# Designing a nanobody against a RidA family protein

Target, a RidA family protein from Alphaproteobacteria: MVDFSTIPLTPARRSDNLVHISGQLGFVGPGRLIEGGIAAQTRQTLENIRTILRKAGGDLGDVVKTTVWLTDKSNFSPFNEAYAAVFDGCELPARSTVVTGLLIDGALVEIEALAHLPLAAPPSLPAGSDDPAA

Starting nanobody (VHH), numbered sequentially: QVQLVESGGGLVQPGGSLRLSCVDSRSDIVYRAENWYRQAPGKERELVAALDFLNFTSYADSVKGRFTISRDNAKNTVYLQMRDLKPEDTAVYYCNLRLNGNRRDGPWGQGTQVTVSS

Here is the predicted structure of the unmutated complex.
């Protein structure tokens, strides 16, 4: 049994209007990567980021920066094709892309995201205040 | 803070079914695991089912294939559907929200008793 709450990270953390999203992988279950290679893993990784953003009231169009880690530079072109297709219709985020080792066996890509997501209703005093002192 | 109210327990014959509910009060904590635990008399509390921030599920081996965790976001309710119940499933069942990266358990509710007896 995997207890996800014992991993010392949060899937996302808000600071003012920015939401910092932990690096995601192409998981479709606990410890289980999607089949289908770099294109499938890229799509699934971005869908996992979308799931996290939707819990905060956002979507991929709110992403302003991605950091992409690939395990092999030969995957750059097919990664780009999948990535572009997922962001179709969105303003593209700024991006860094590098090759490195990843911690999960079989992982071909990991993506970290930063979103600009103003609060839908700011946390504030109750709306009944008609005449604040300033 | 988060207040969790468990319900749906009861007395059931072996092979029967129950659906436990956990009503989650509103919280500003956005990302957490939603878990069901159980504690039989004289035993330690054990994790039975987990639903993570990507909506992936995991289960204890003893309940896999018989129990299903789910969430209704519109009702802020987490369910544990229990099927093919066995006497060894007799316990007080608790839901809890575990803050990711936090090594402390959150506050516990009173739980709901499940008793499986012939």
């Amino acid at each position: 049994m995997v207890d996800f709450s014992t991993i010392p990270l949060t899937p996302a953390r808000r600071s003012d209007n920015l939401v910092h999203i932990s690096g995601q992988l192409g998981f479709v279950g606990p410890g289980r990567l999607i089949e289908g290679g770099i294109a499938a893993q890229t799509r699934q990784t971005l869908e996992n980021i979308r799931t996290i953003l939707r819990k905060a009231g956002g979507d991929l169009g709110d992403v302003v920066k991605t950091t992409v880690w690939l395990t092999d530079k030969s995957n750059f072109s097919p990664f780009n094709e999948a990535y572009a297709a997922v962001f179709d219709g969105c303003e593209l985020p700024a991006r860094s892309t590098v090759v490195t080792g990843l911690l999960i066996d079989g992982a071909l890509v990991e993506i970290e995201a930063l979103a600009h997501l103003p609060l839908a209703a700011p946390p504030s005093l109750p709306a009944g205040s008609d005449d604040p002192a300033a | 803070q988060v207040q969790l109210v468990e319900s749906g327990g009861g007395l059931v014959q072996p092979g029967g079914s129950l659906r436990l509910s956990c009503v989650d009060s509103r919280s500003d904590i956005v990302y957490r695991a939603e878990n069901w635990y159980r504690q039989a008399p004289g035993k330690e509390r054990e994790l039975v089912a987990a639903l993570d921030f990507l909506n992936f599920t995991s289960y204890a081996d003893s309940v896999k294939g018989r129990f299903t965790i789910s969430r209704d976001n519109a009702k802020n309710t987490v369910y544990l559907q229990m099927r093919d119940l066995k006497p060894e499933d007799t316990a007080v069942y608790y839901c809890n929200l575990r803050l990711n990266g936090n090594r402390r358990d959150g506050p516990w509710g009173q739980g709901t008793q499940v008793t499986v007896s012939s």

All structures and binding outcomes here are computational predictions, not measurements.

## 1. F53N

For F53N, the model expected binding to fall. In the binder's CDR2, F53 had rested against target P11 and I52, with its backbone hydrogen-bonded to K55. The mutant could not be placed reliably, perhaps because a small amide was a poor substitute for a ring on this nonpolar patch. The starting design remained the current lead.

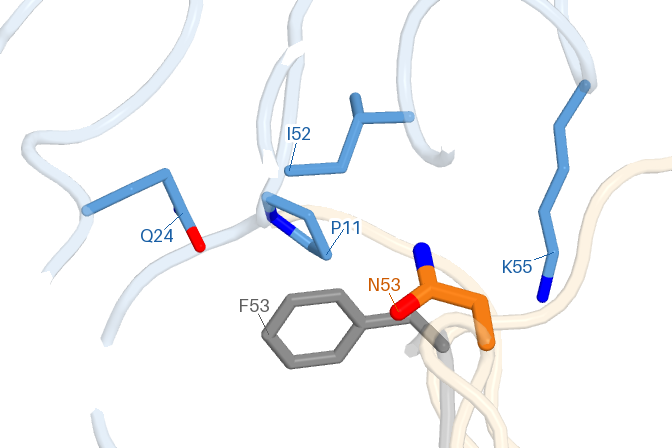
F53N laid onto the earlier pose near target P11, I52 and K55, with the old side chain gray, the new one orange and target residues blue. In every panel, a dashed line is a polar contact in that particular model; the text counts only contacts that most of the models share.

## 2. A33S, N55D and F56I

This mutant's predicted engagement with the target intensified. In CDR2, D55 turned a hydrogen bond with target K55 into a salt bridge, a plausible source of the gain. I56 kept the target's V28–P30 loop but lost F27, while CDR1's S33 gave up contact with target S5. The pose also shifted, bringing binder V30 onto target P11, A12 and A56. No mutation could be credited alone, and all three entered the current lead.

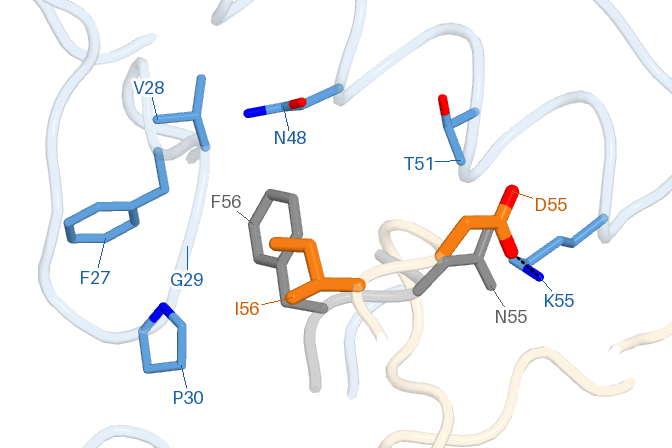
F56I and N55D with target F27–P30 and K55.

## 3. I56P

As far as binding went, I56P was predicted to be detrimental. I56 had lain against target V28, G29 and P30, whereas the mutant had no dependable pose. Proline may have constrained CDR2 unfavorably, and it was not kept.

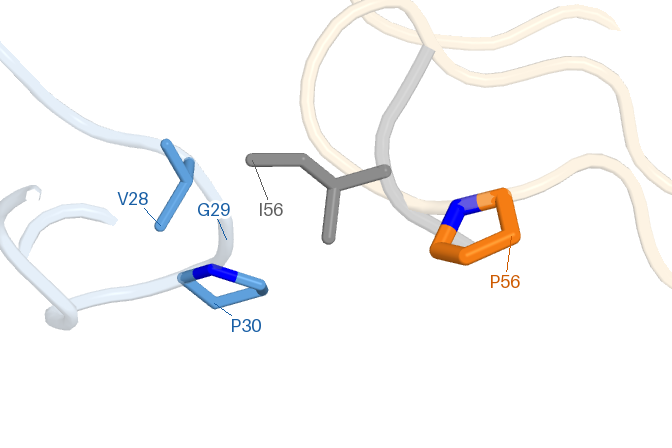
I56P beside target V28, G29 and P30.

## 4. D28Q and I56W

For this pair, the model expected binding to fall sharply. CDR1's D28 had only grazed target R14, while I56 had covered the target's V28–P30 loop. Tryptophan may have been too bulky there, but without a credible pose the two effects could not be separated. Both mutations were dropped.

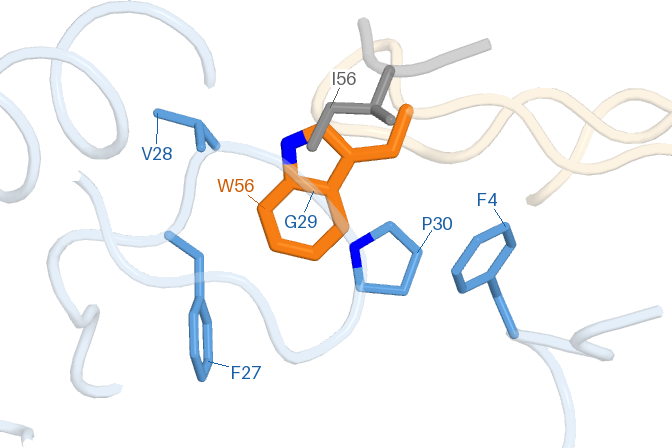
I56W beside target F27–P30.

## 5. R32W

The R32W mutant's modelled engagement strengthened. In CDR1, R32 had hydrogen-bonded to the backbone of target F4, I7 and L9 and touched S5 and P11. W32 instead packed against L9 and P11, and CDR3's G101 and N102 gained backbone hydrogen bonds with target I7. A broad ring apparently suited these nonpolar side chains and may have left the target backbone free to pair with CDR3. W32 joined the current lead.

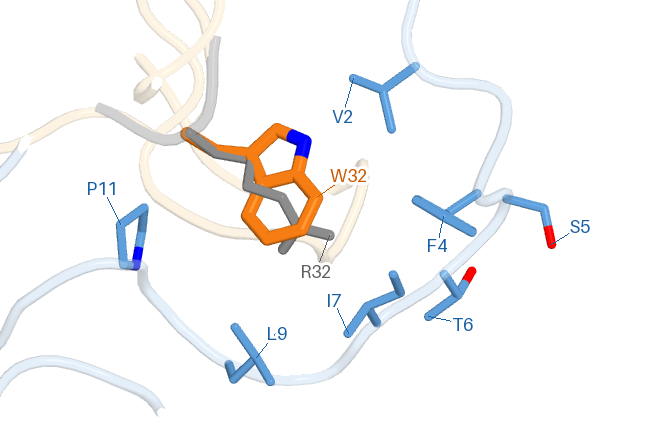
R32W with target F4, I7, L9 and P11.

## 6. V30I, W32Y and N102R

Together, these mutations were predicted to be strongly detrimental. I30 gained a backbone hydrogen bond with target A12 but lost I52 and A56, and Y32 left target L9 and P11 for S5. In CDR3, R102 traded a backbone bond with target I7 for contact with P8, while its neighbors lost their hold on L9 and T10. This widespread loosening probably explained the result, and none was kept.

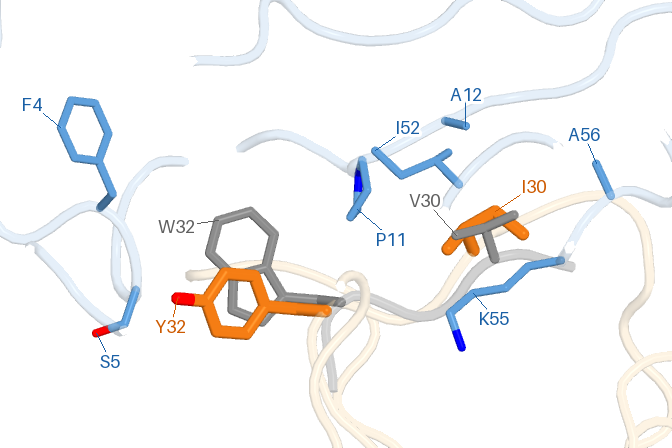
V30I and W32Y with target S5, P11, A12, I52 and A56.

## 7. F53Y and G101L

Here the model expected binding to hold. Y53 preserved the ring's contacts with target P11 and I52. L101 lost glycine's backbone bonds with target I7 and L9, but in the shifted pose binder D28 gained a salt bridge with target R13 and a backbone bond with R14. Gains and losses may have cancelled, and the current lead stood.

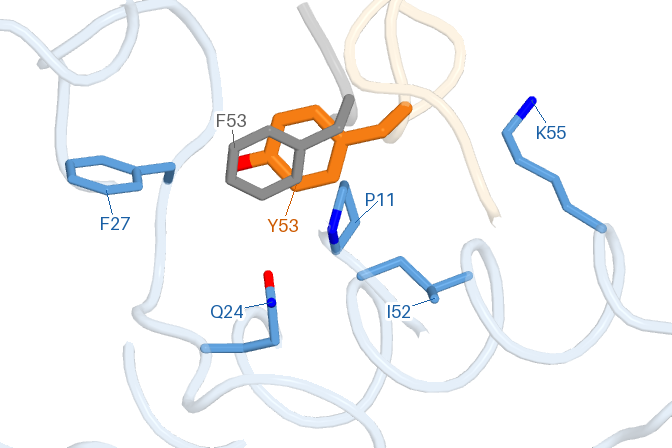
F53Y with target P11, I52 and K55.

## 8. D28E, V30T and G101R

Predicted engagement faded markedly in this mutant. E28 lost the salt bridge that D28 made with target R14 in the current lead. The more polar T30 left the site formed by target P11, A12, I52, K55 and A56, making only a backbone hydrogen bond to T10. R101 touched target P8 but no longer paired with I7 and L9. Any of these losses could have mattered, and the set was discarded.

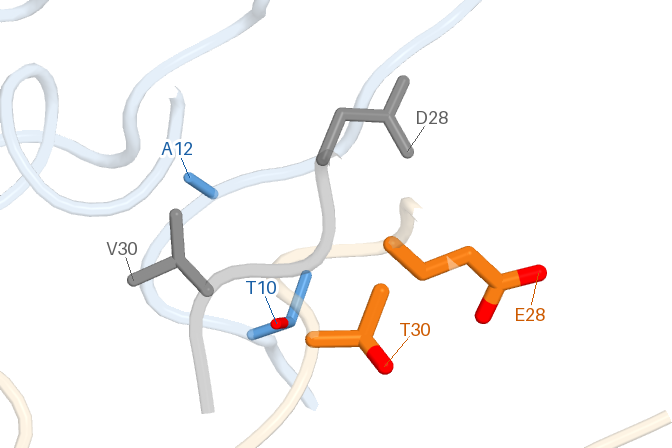
V30T and D28E near target T10 and A12, with the old binder laid onto the new pose.

## 9. I56F, R98K and R103G

For binding, this combination was predicted to be beneficial. I56 by then touched only target G29, whereas the restored phenylalanine spanned F27 through P30. In CDR3, K98 brushed target S5 as arginine had, and G103 bonded to the S5 backbone through its own backbone. The ring's wider coverage was a likely contributor, though it was not tested alone. All three passed into the current lead.

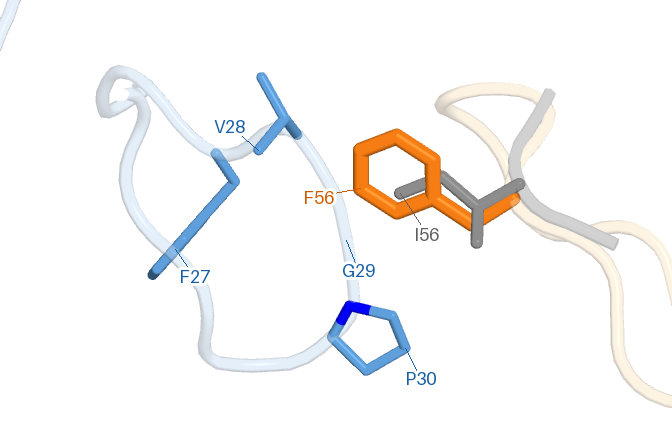
I56F against target F27–P30.

## 10. L54P, N100G and G101D

For these mutations, the model expected a steep fall in binding. CDR2's L54 had packed against N48 and I52 of the target helix, but proline reached only N48. G100 lost firm contact with target T10, and D101 lost the backbone bonds to T6, I7 and L9. The pose shifted and the binder's D55 salt bridge broke, suggesting that both loops had been unseated. The mutant was set aside.

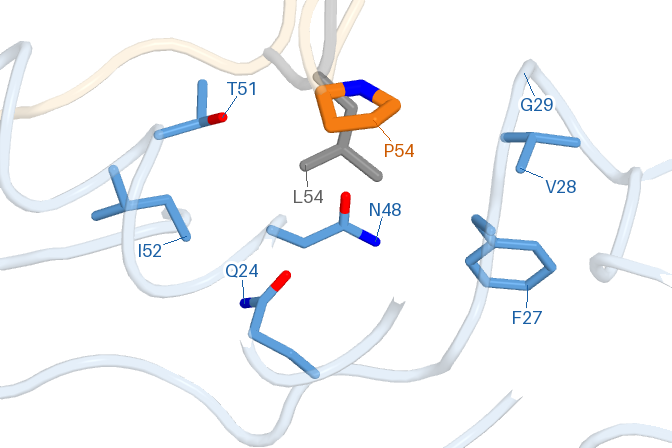
L54P beside target N48, T51 and I52.

## 11. V30I, W32Y and N102R

On the newer background, this trio again weakened predicted engagement, though less severely. I30 kept valine's contacts and added target I52. Y32 touched target S5 and P11 and bonded to the F4 backbone, but lost L9. R102 kept target P8 without the backbone bond to I7. Both tests thus lost the same contacts with L9 and I7, a possible common cause. The current lead was retained.

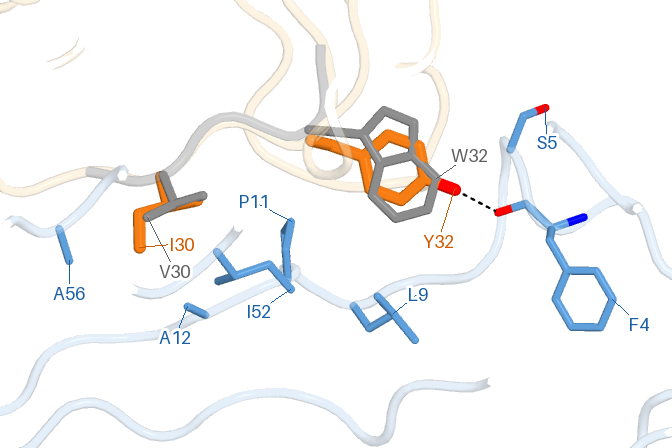
V30I and W32Y with target F4, L9, P11, A12 and I52.

## 12. V30Q

V30Q was predicted to be highly detrimental to binding. Valine had nestled among target P11, A12, K55 and A56, whereas glutamine merely skimmed K55. The pose moved, and binder W32 and G101 both lost target L9. This single mutation, which was rejected, suggested that the site needed a compact nonpolar side chain.

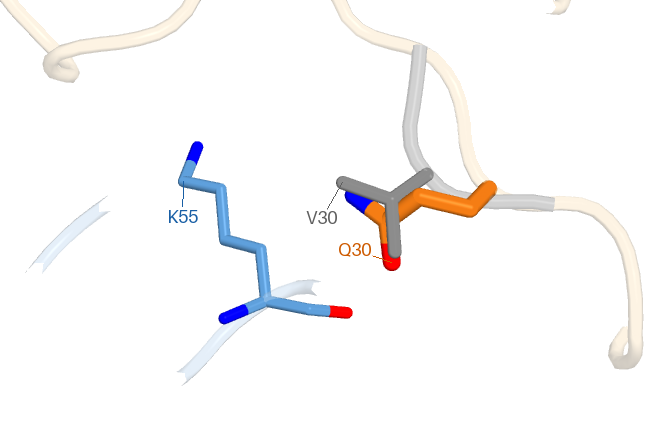
V30Q near target K55, with the old binder laid onto the new pose.

## 13. N100W, G101T and G103L

For this CDR3 mutant, the model expected binding to drop steeply. W100 contacted target P8 in place of T10, while T101 and L103 lost the glycines' backbone bonds to target S5, T6, I7 and L9. The larger side chains may have kept the two backbones apart, and none was carried forward.

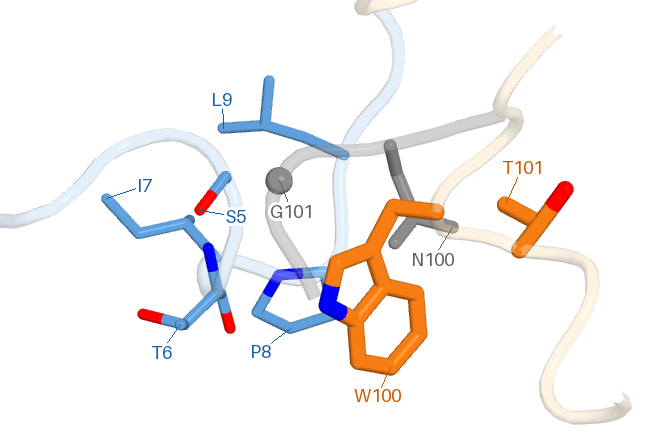
G101T and N100W near target S5–L9, with the old binder laid onto the new pose.

## 14. V30I and D55N

This mutant's computed engagement declined. I30 exchanged target P11 for I52, and N55 reduced the salt bridge with target K55 to a hydrogen bond. Losing the charge pair was a reasonable explanation, but isoleucine could also have contributed. V30 and D55 stayed.

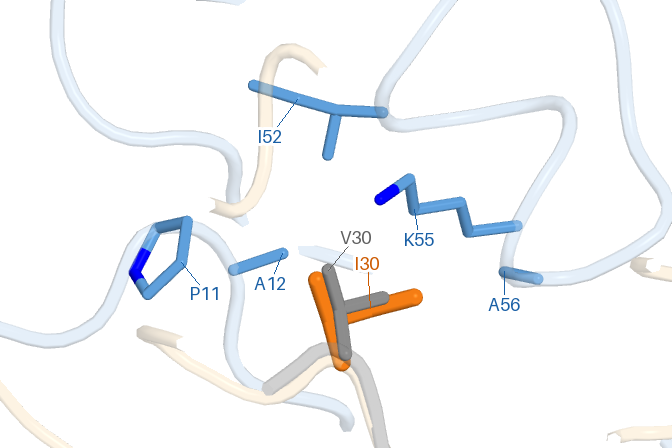
V30I among target P11, A12, I52, K55 and A56.

## 15. N100D and N102L

As for binding, this pair was predicted to be beneficial. D100 gave up target T10 and only grazed L9. L102 kept target P8 but lost the backbone bond with I7, while binder W32 gained packing against I7. Leucine may have suited the proline surface, but the contacts did not clearly explain the gain. Both mutations were kept.

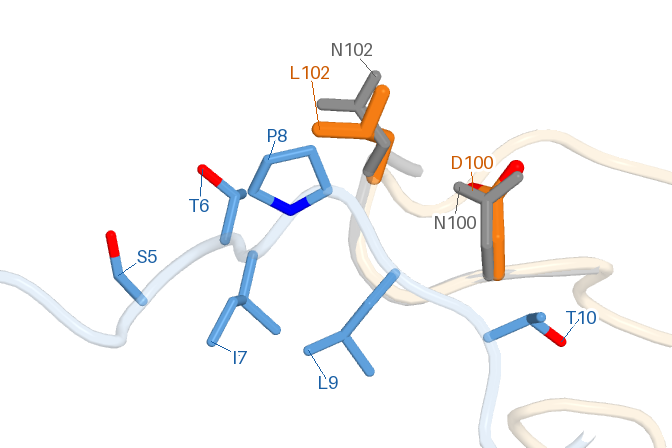
N102L and N100D along target S5–T10.

## What the target favors

Mutant 15 was the best design overall, with a confidently modelled interface and far better predicted binding than the start. It carried R32W, A33S, N55D, R98K, N100D, N102L and R103G.

Final sequence: QVQLVESGGGLVQPGGSLRLSCVDSRSDIVYWSENWYRQAPGKERELVAALDFLDFTSYADSVKGRFTISRDNAKNTVYLQMRDLKPEDTAVYYCNLKLDGLGRDGPWGQGTQVTVSS

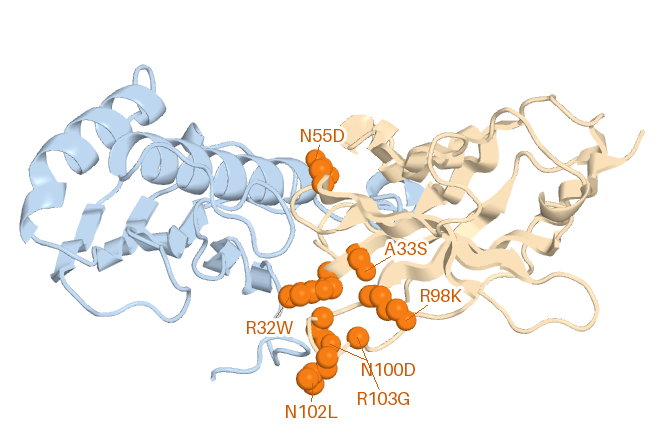
The final complex, with the target pale blue, the binder pale orange and side chains that differ from the start shown as orange spheres.

The predictions favored a largely nonpolar binding face. The clearest evidence supported compact valine at binder position 30, between the target's P11–A12 segment and its helix; tryptophan at 32, over I7, L9 and P11; and an aromatic ring at 53, against P11 and I52. Combined mutations also pointed to leucine at 54 on target N48 and I52, aspartate at 55 opposite K55, phenylalanine at 56 across F27–P30, and leucine at 102 on P8. Glycine at 101 allowed backbone pairing with target I7 and L9, although one mutant lost that pairing with no predicted net cost.

The predictions disfavored glutamine at binder position 30, asparagine at 53 and proline at 56. Less certainly, they argued against threonine or isoleucine at 30, tyrosine at 32, proline at 54, tryptophan at 56, arginine at 102, and replacing the glycines at both 101 and 103 with larger residues.